# Designing a minibinder for an importin N-terminal domain-containing protein

The target is an importin N-terminal domain-containing protein from fabids.

Target sequence: MTQLLKDLSSNQLHRSVKPPIFSCFGDLALAIGENFEKYLMYAMPMLQSAAELSAHTSGVDDDMIEYTNTLRNGIMEAYSGILQGFKGSPKTQLLMPYAPHVLQFLDSLYIEKDMDDLVIKTAIGLLGDLADTLGSAVGPLIMQSMSAKEFLNECLMSDDPSIKESAEWVKIAISRATNF

Starting binder: GKSISEKVKKAIKRFMKKLKYYPPEFPSKEIEYFLKELEDDDDDDLDKFAELLFKILERLLKFLQV

Co-folded model of the target and the binder:
Amino acid sequence: MTQLLKDLSSNQLHRSVKPPIFSCFGDLALAIGENFEKYLMYAMPMLQSAAELSAHTSGVDDDMIEYTNTLRNGIMEAYSGILQGFKGSPKTQLLMPYAPHVLQFLDSLYIEKDMDDLVIKTAIGLLGDLADTLGSAVGPLIMQSMSAKEFLNECLMSDDPSIKESAEWVKIAISRATNF
Amino acid sequence: GKSISEKVKKAIKRFMKKLKYYPPEFPSKEIEYFLKELEDDDDDDLDKFAELLFKILERLLKFLQV
């Protein structure tokens, strides 16, 4: 293992490896549940940094836009997997400091108006995972988001049955988190 | 449910599947080989598999700092 990691350090890695790596953080978190706690302090700063870098596409050419959306999707899969992995655990409160950053990322994606269908589906699922996992603790943050309500409403009216079905679940999850 | 070891091995399999679409100059063959050996390992030490997978992923991301 150590020798493999040293070999990787000596080789040039292509940027396209990043999205599956982030997605795999989510898969790992789903697999080990609350045991992901010991990795959280290392994974979340990397996710936040990648989210901030991928949120701004000004001056990005067409090929980089496609990569950026793939990266955005991998980041959201990581966040969703981490949330789902902690769901039902007494340790879910450890995720609260990161919730504002996740919501800020979702707001940025909505403002860009360039999400493809996969990114839309992953994003509405992530919004739902926030509400479902963190419950009433995250409700005020969701209500303060400028774009979450509009994004949900657009997904509820989507022609894509998969997106619409996800949005209907998310509406219930948010209703429970906000106690209205 | 499945044991945590089996769930981590499934995460490794999904990751290796996604890696197969990368350029030949990427050393993914070496990564695939080590991840495949880890997936096939009969050891049930759950923390060992999770820690090894996380260290691989963390190292790859730190190397790719862009």

Every structure and every effect on binding described here is computed rather than measured.

## Helix and loop contacts

The predicted effect of the binder mutations K7Y/E51I on binding is negative. In the starting design, K7 in helix 1 rests against target A31, and E51 in helix 3 makes a backbone hydrogen bond with target Y39. The variant cannot be placed reliably on the target, and neither mutation can be singled out. The starting design remains the running best.

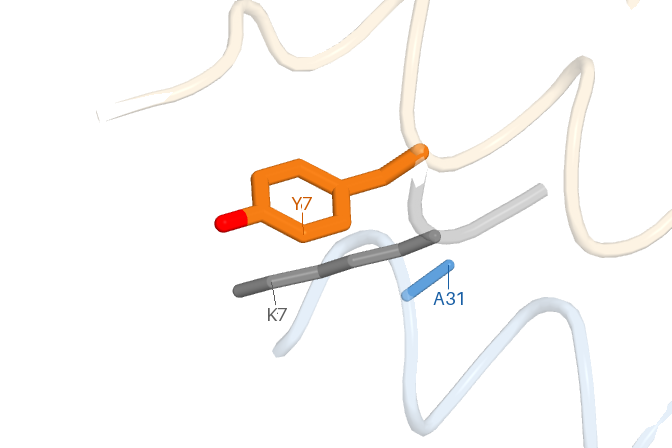
K7Y beside target A31, with the old side chain gray, the new one orange and the target residue blue. Here and below, any dashes link polar atoms that lie close in one sampled model; only those that persist from model to model count as bonds in the text.

Carrying P27A/E58Q, the modelled complex appears less stable than the running best. Binder P27, in a loop, originally touches target L8, N11 and L13, while E58 in helix 3 meets target M46. The pair removes a rigid ring and a charge, but with no trustworthy model of the new complex, the cause stays open.

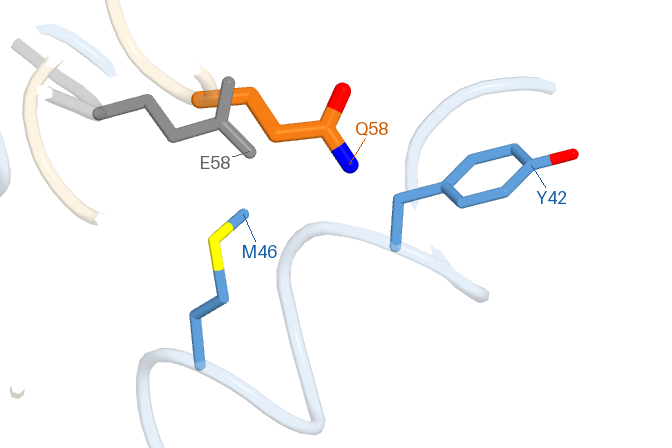
E58Q with target Y42 and M46.

## Helix 3 and the binder's tail

With L64V, predicted target engagement improves. In the binder's tail, valine keeps leucine's contacts with target L13, V17 and K18 and adds R15. Binder F63 and Q65 gain backbone hydrogen bonds to the backbone of target L13, although packing against target M1 and L4 is lost elsewhere. The shorter side chain may let the tail settle along this target loop. L64V is carried forward.

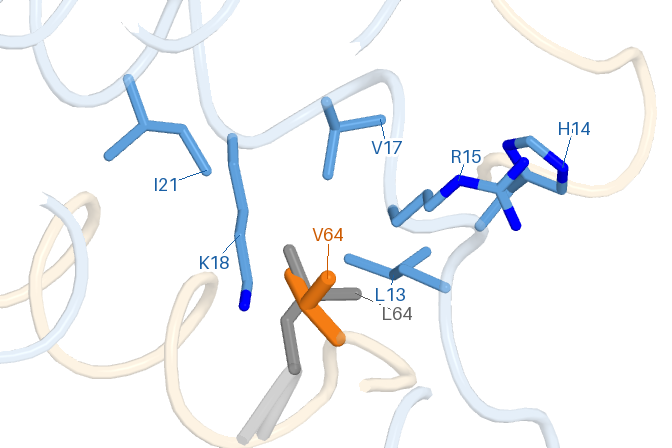
L64V with target L13, H14, R15, V17, K18 and I21.

L46P has a positive effect on predicted binding. Neither residue at this helix 3 position holds a lasting contact with the target, yet binder F34 now reaches target L4, and binder L60 reaches target L8. Proline restricts the backbone and is often tolerated near the start of a helix, so the benefit may be an indirect one of helix placement. L46P joins the running best.

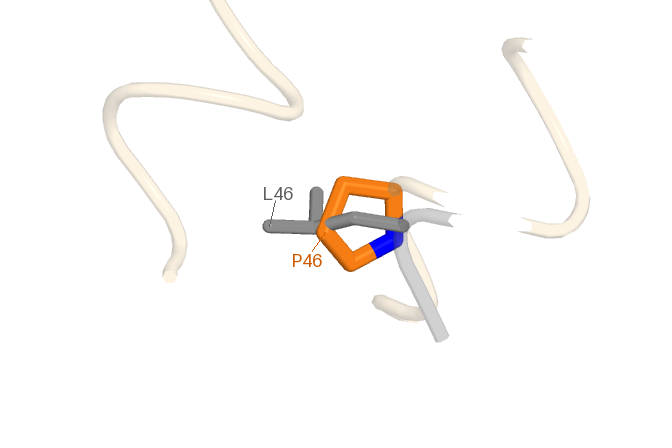
L46P, with no target residue near enough to be drawn.

The complex carrying F63V is predicted to be about as stable as the running best. At the end of helix 3, F63 lies against target S9 and shares a backbone hydrogen bond with target L13, whereas valine makes no persistent contact. Those interactions seem dispensable, but the mutation offers no gain and is not kept.

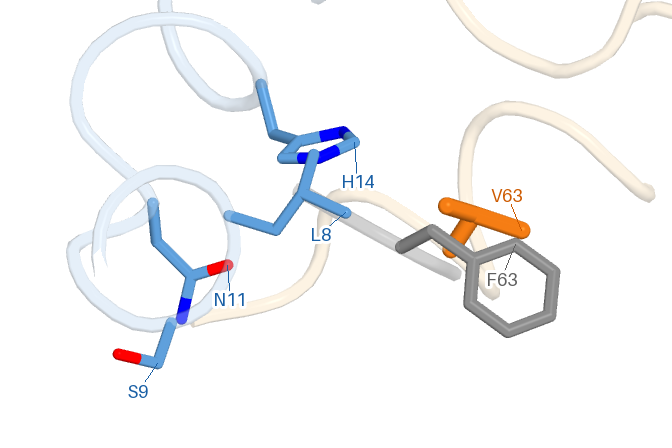
F63V with target L8, S9, N11 and H14.

Predicted engagement falls with L60V. Both side chains reach from helix 3 to target L8, L13 and I21, so the partners alone do not explain the loss. Valine may fill this hydrophobic patch less completely, and its branching near the backbone suits a helix less well. Leucine stays.

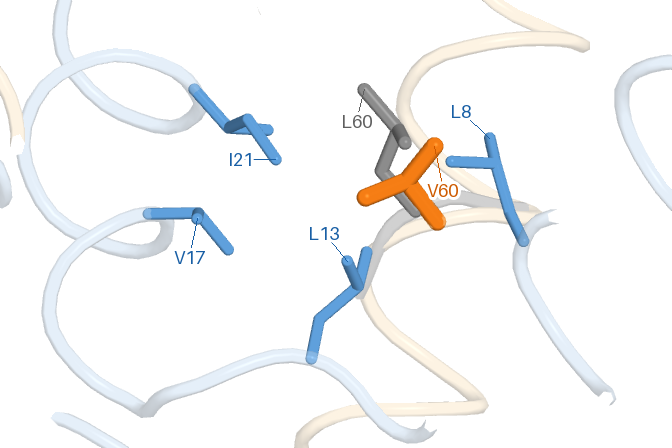
L60V with target L8, L13, V17 and I21.

The computed effect of E51A/Q65N on binding is neutral. Binder A51 retains the backbone hydrogen bond with target Y39, which evidently needs no glutamate side chain. In the tail, N65 trades the backbone bond with target L13 for a hydrogen bond and packing with target Q12, perhaps an even exchange. Neither mutation is retained.

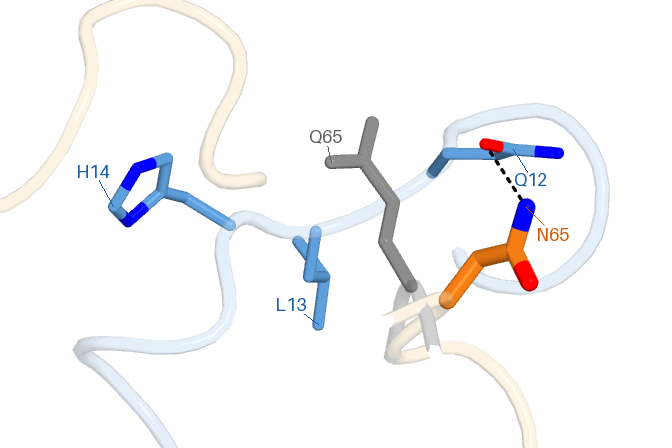
Q65N with target Q12, L13 and H14.

With A50G, the modelled complex looks less stable than the running best. Alanine's methyl group in helix 3 sits against target I32, while glycine only grazes target L28 and Y39. Binder Y22 also loses target S16, and binder F34 loses target M1. Poorer packing or a more flexible helix could be responsible, and the variant is set aside.

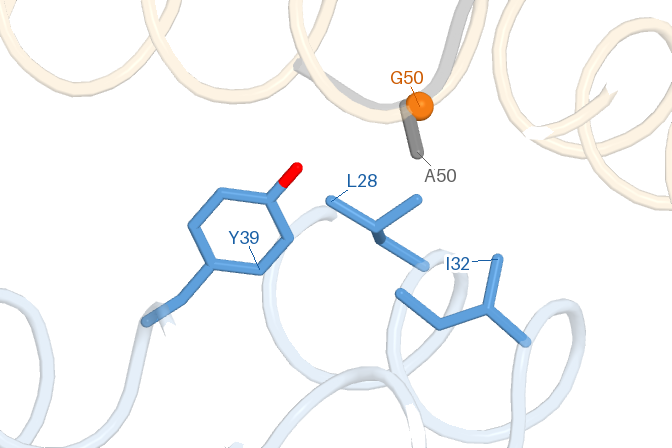
A50G with target L28, I32 and Y39.

For F54Y/E58M, expected engagement is comparable to the running best. In helix 3, F54 contacts target F25, L28, Y39, Y42 and A43, of which the more polar tyrosine keeps only F25 and Y39. Binder M58 holds target M46 and adds F25, while binder E51 loses its bond with target Y39. Methionine's extra packing may offset the losses, but the mutations are not tested separately. Neither is kept.

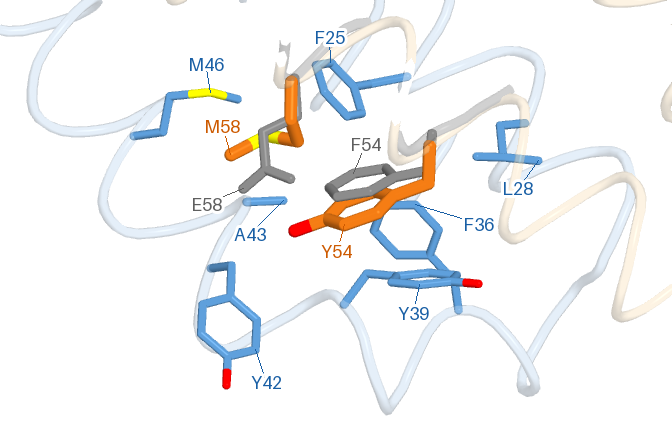
F54Y/E58M with target F25, L28, F36, Y39, Y42, A43 and M46.

## Helix 1 and its surroundings

The predicted effect of A11I/A50G on binding is strongly positive. In helix 1, I11 leans on target D27, as alanine does, and G50 again gives up target I32. Binder M16 and Y22 gain packing with target L4 and V17, respectively, and binder P23 forms a backbone hydrogen bond with target H14. Some contacts disappear, including the hydrogen bond from binder K18 to target S23.

Because A50G alone is unfavorable on the same background, the gain points to A11I. Its greater bulk may reseat helix 1 and the following loop, though isoleucine is never tested without the glycine. Both mutations enter the running best.

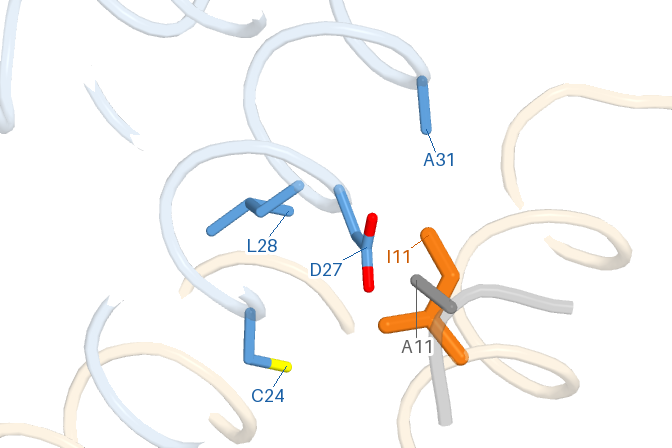
A11I with target C24, D27, L28 and A31.

Carrying L19F/L53A, the computed complex appears far less stable than the running best. In helix 1, L19 only brushes target V17, whereas F19 presses against target L13 and V17. In helix 3, shortening L53 preserves contact with target L28 but loses C24. The binder shifts, and target D27 loses both its salt bridge with binder R14 and its contact with binder I11. Adding bulk at one site while removing it at another may upset the fit. The pair is discarded.

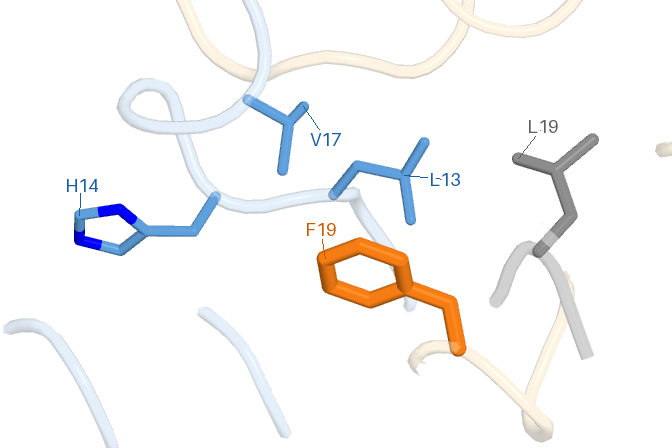
L19F with target L13, H14 and V17, the old binder being superimposed on the new pose.

P24L leaves predicted engagement about level with the running best. Either residue in this binder loop touches target L13, although neighboring P23 loses its backbone bond with target H14. That bond seems not to be decisive by itself. Proline stays.

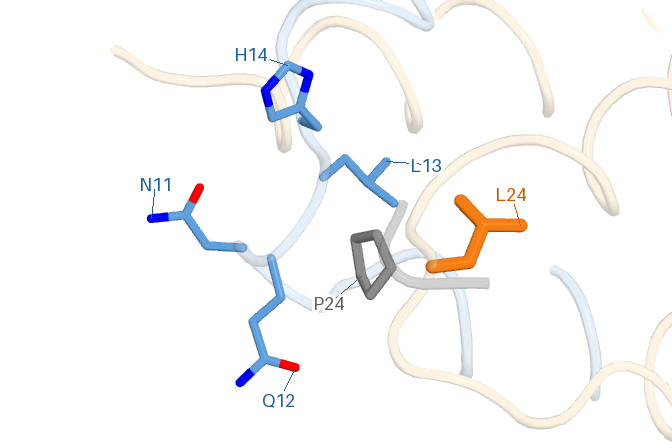
P24L with target N11, Q12, L13 and H14.

On its own, L19F has a negative effect on predicted binding. The ring now meets target L8, while binder P23 and P24 lose their hold on target H14 and L13, suggesting that it displaces the loop. The decline is smaller than with L19F/L53A, which implies that L53A adds to the damage in that pair. L19 is retained.

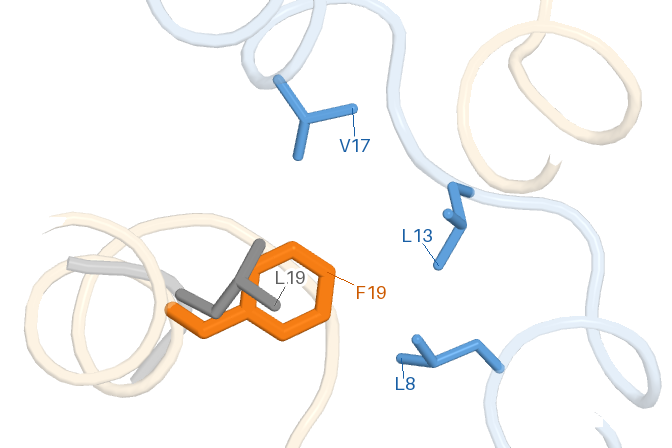
L19F with target L8, L13 and V17.

With F15L, the complex is predicted to be far less stable than the running best. Leucine still touches target P20, I21 and C24, but along helix 1, binder I4, V8 and M16 lose target I32, L28 and L4, respectively. New contacts elsewhere apparently fail to compensate. The broad aromatic ring may set the position of the whole helix, and F15 stays.

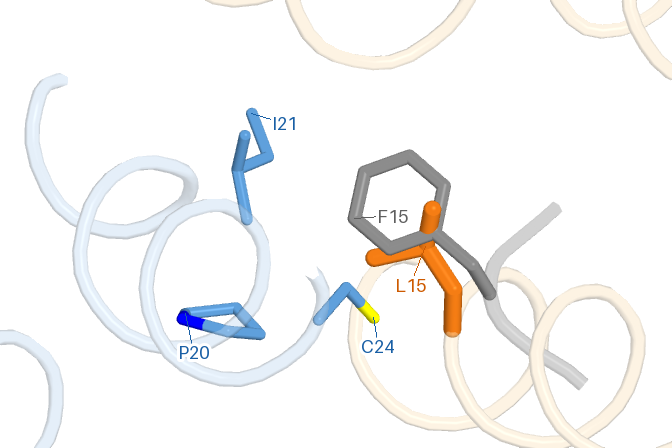
F15L with target P20, I21 and C24.

## The edges of the interface

Modelled engagement with I4V is comparable to the running best. Near the start of helix 1, valine preserves the contact with target I32, and binder F26 gains one with target L4. A smaller branched side chain seems sufficient, but the mutation is not adopted.

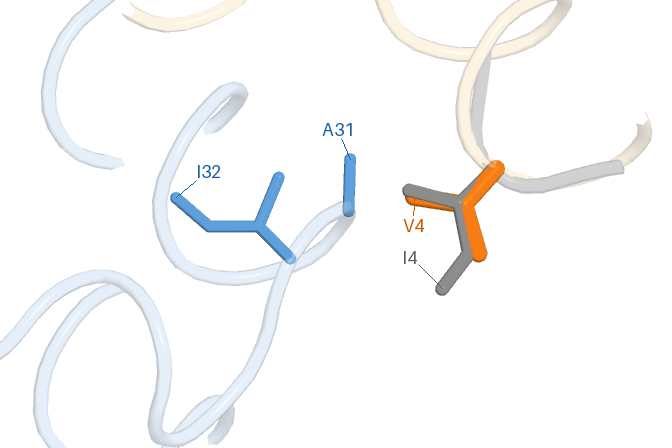
I4V with target A31 and I32.

The expected effect of Q65N alone on binding is neutral. Asparagine keeps the tail's packing against target Q12 and its backbone bond with target L13, while binder N65 and F63 both gain hydrogen bonds to target Q12. At an exposed edge, such bonds may merely replace bonds to water. Q65 remains.

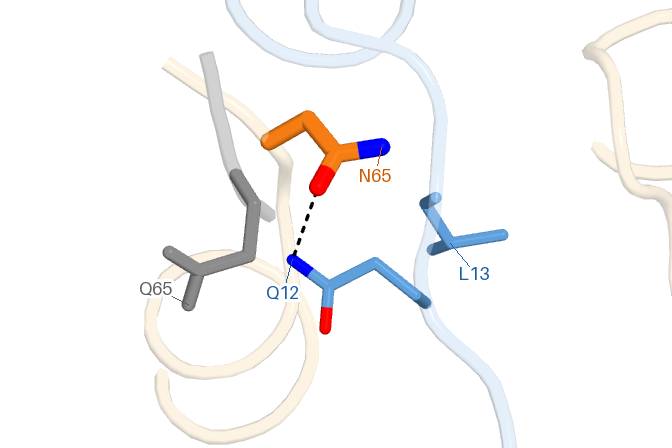
Q65N with target Q12 and L13.

## What the target wants from a binder

The overall best design carries A11I/L46P/A50G/L64V and is predicted to bind far better than the start, in a confidently modelled complex.

Its sequence: GKSISEKVKKIIKRFMKKLKYYPPEFPSKEIEYFLKELEDDDDDDPDKFGELLFKILERLLKFVQV

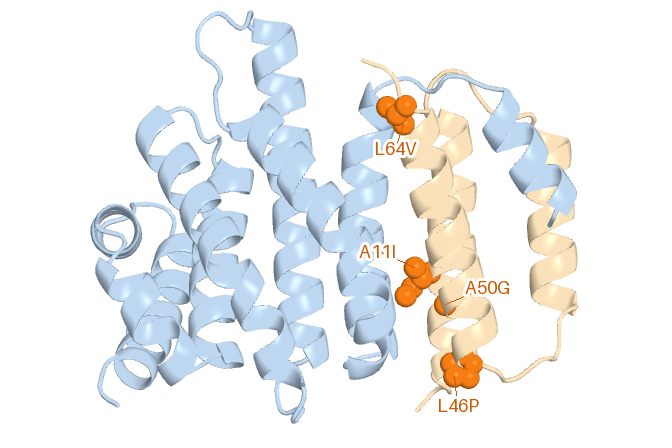
The whole final complex, with the target pale blue, the binder pale orange and the side chains that differ from the start as orange spheres.

The predictions favor a hydrophobic face against the target helix spanning P20 to I32. On binder helix 1, they favor aromatic F15, the bulkier isoleucine at position 11 and leucine at 19, with R14 pairing with target D27. On helix 3, they favor full-length leucine at 60 and probably 53, with proline at 46. Binder F54, L57 and L61 cover the patch around target F25, although these two leucines are never varied. In the tail, compact V64 suits the target loop around L13.

The tested replacements at binder positions 4, 24, 63 and 65 make little predicted difference, even when hydrogen bonds come or go. The predictions argue against shrinking binder F15 or L60, placing phenylalanine at 19, introducing G50 without I11, or using the pairs K7Y/E51I and P27A/E58Q.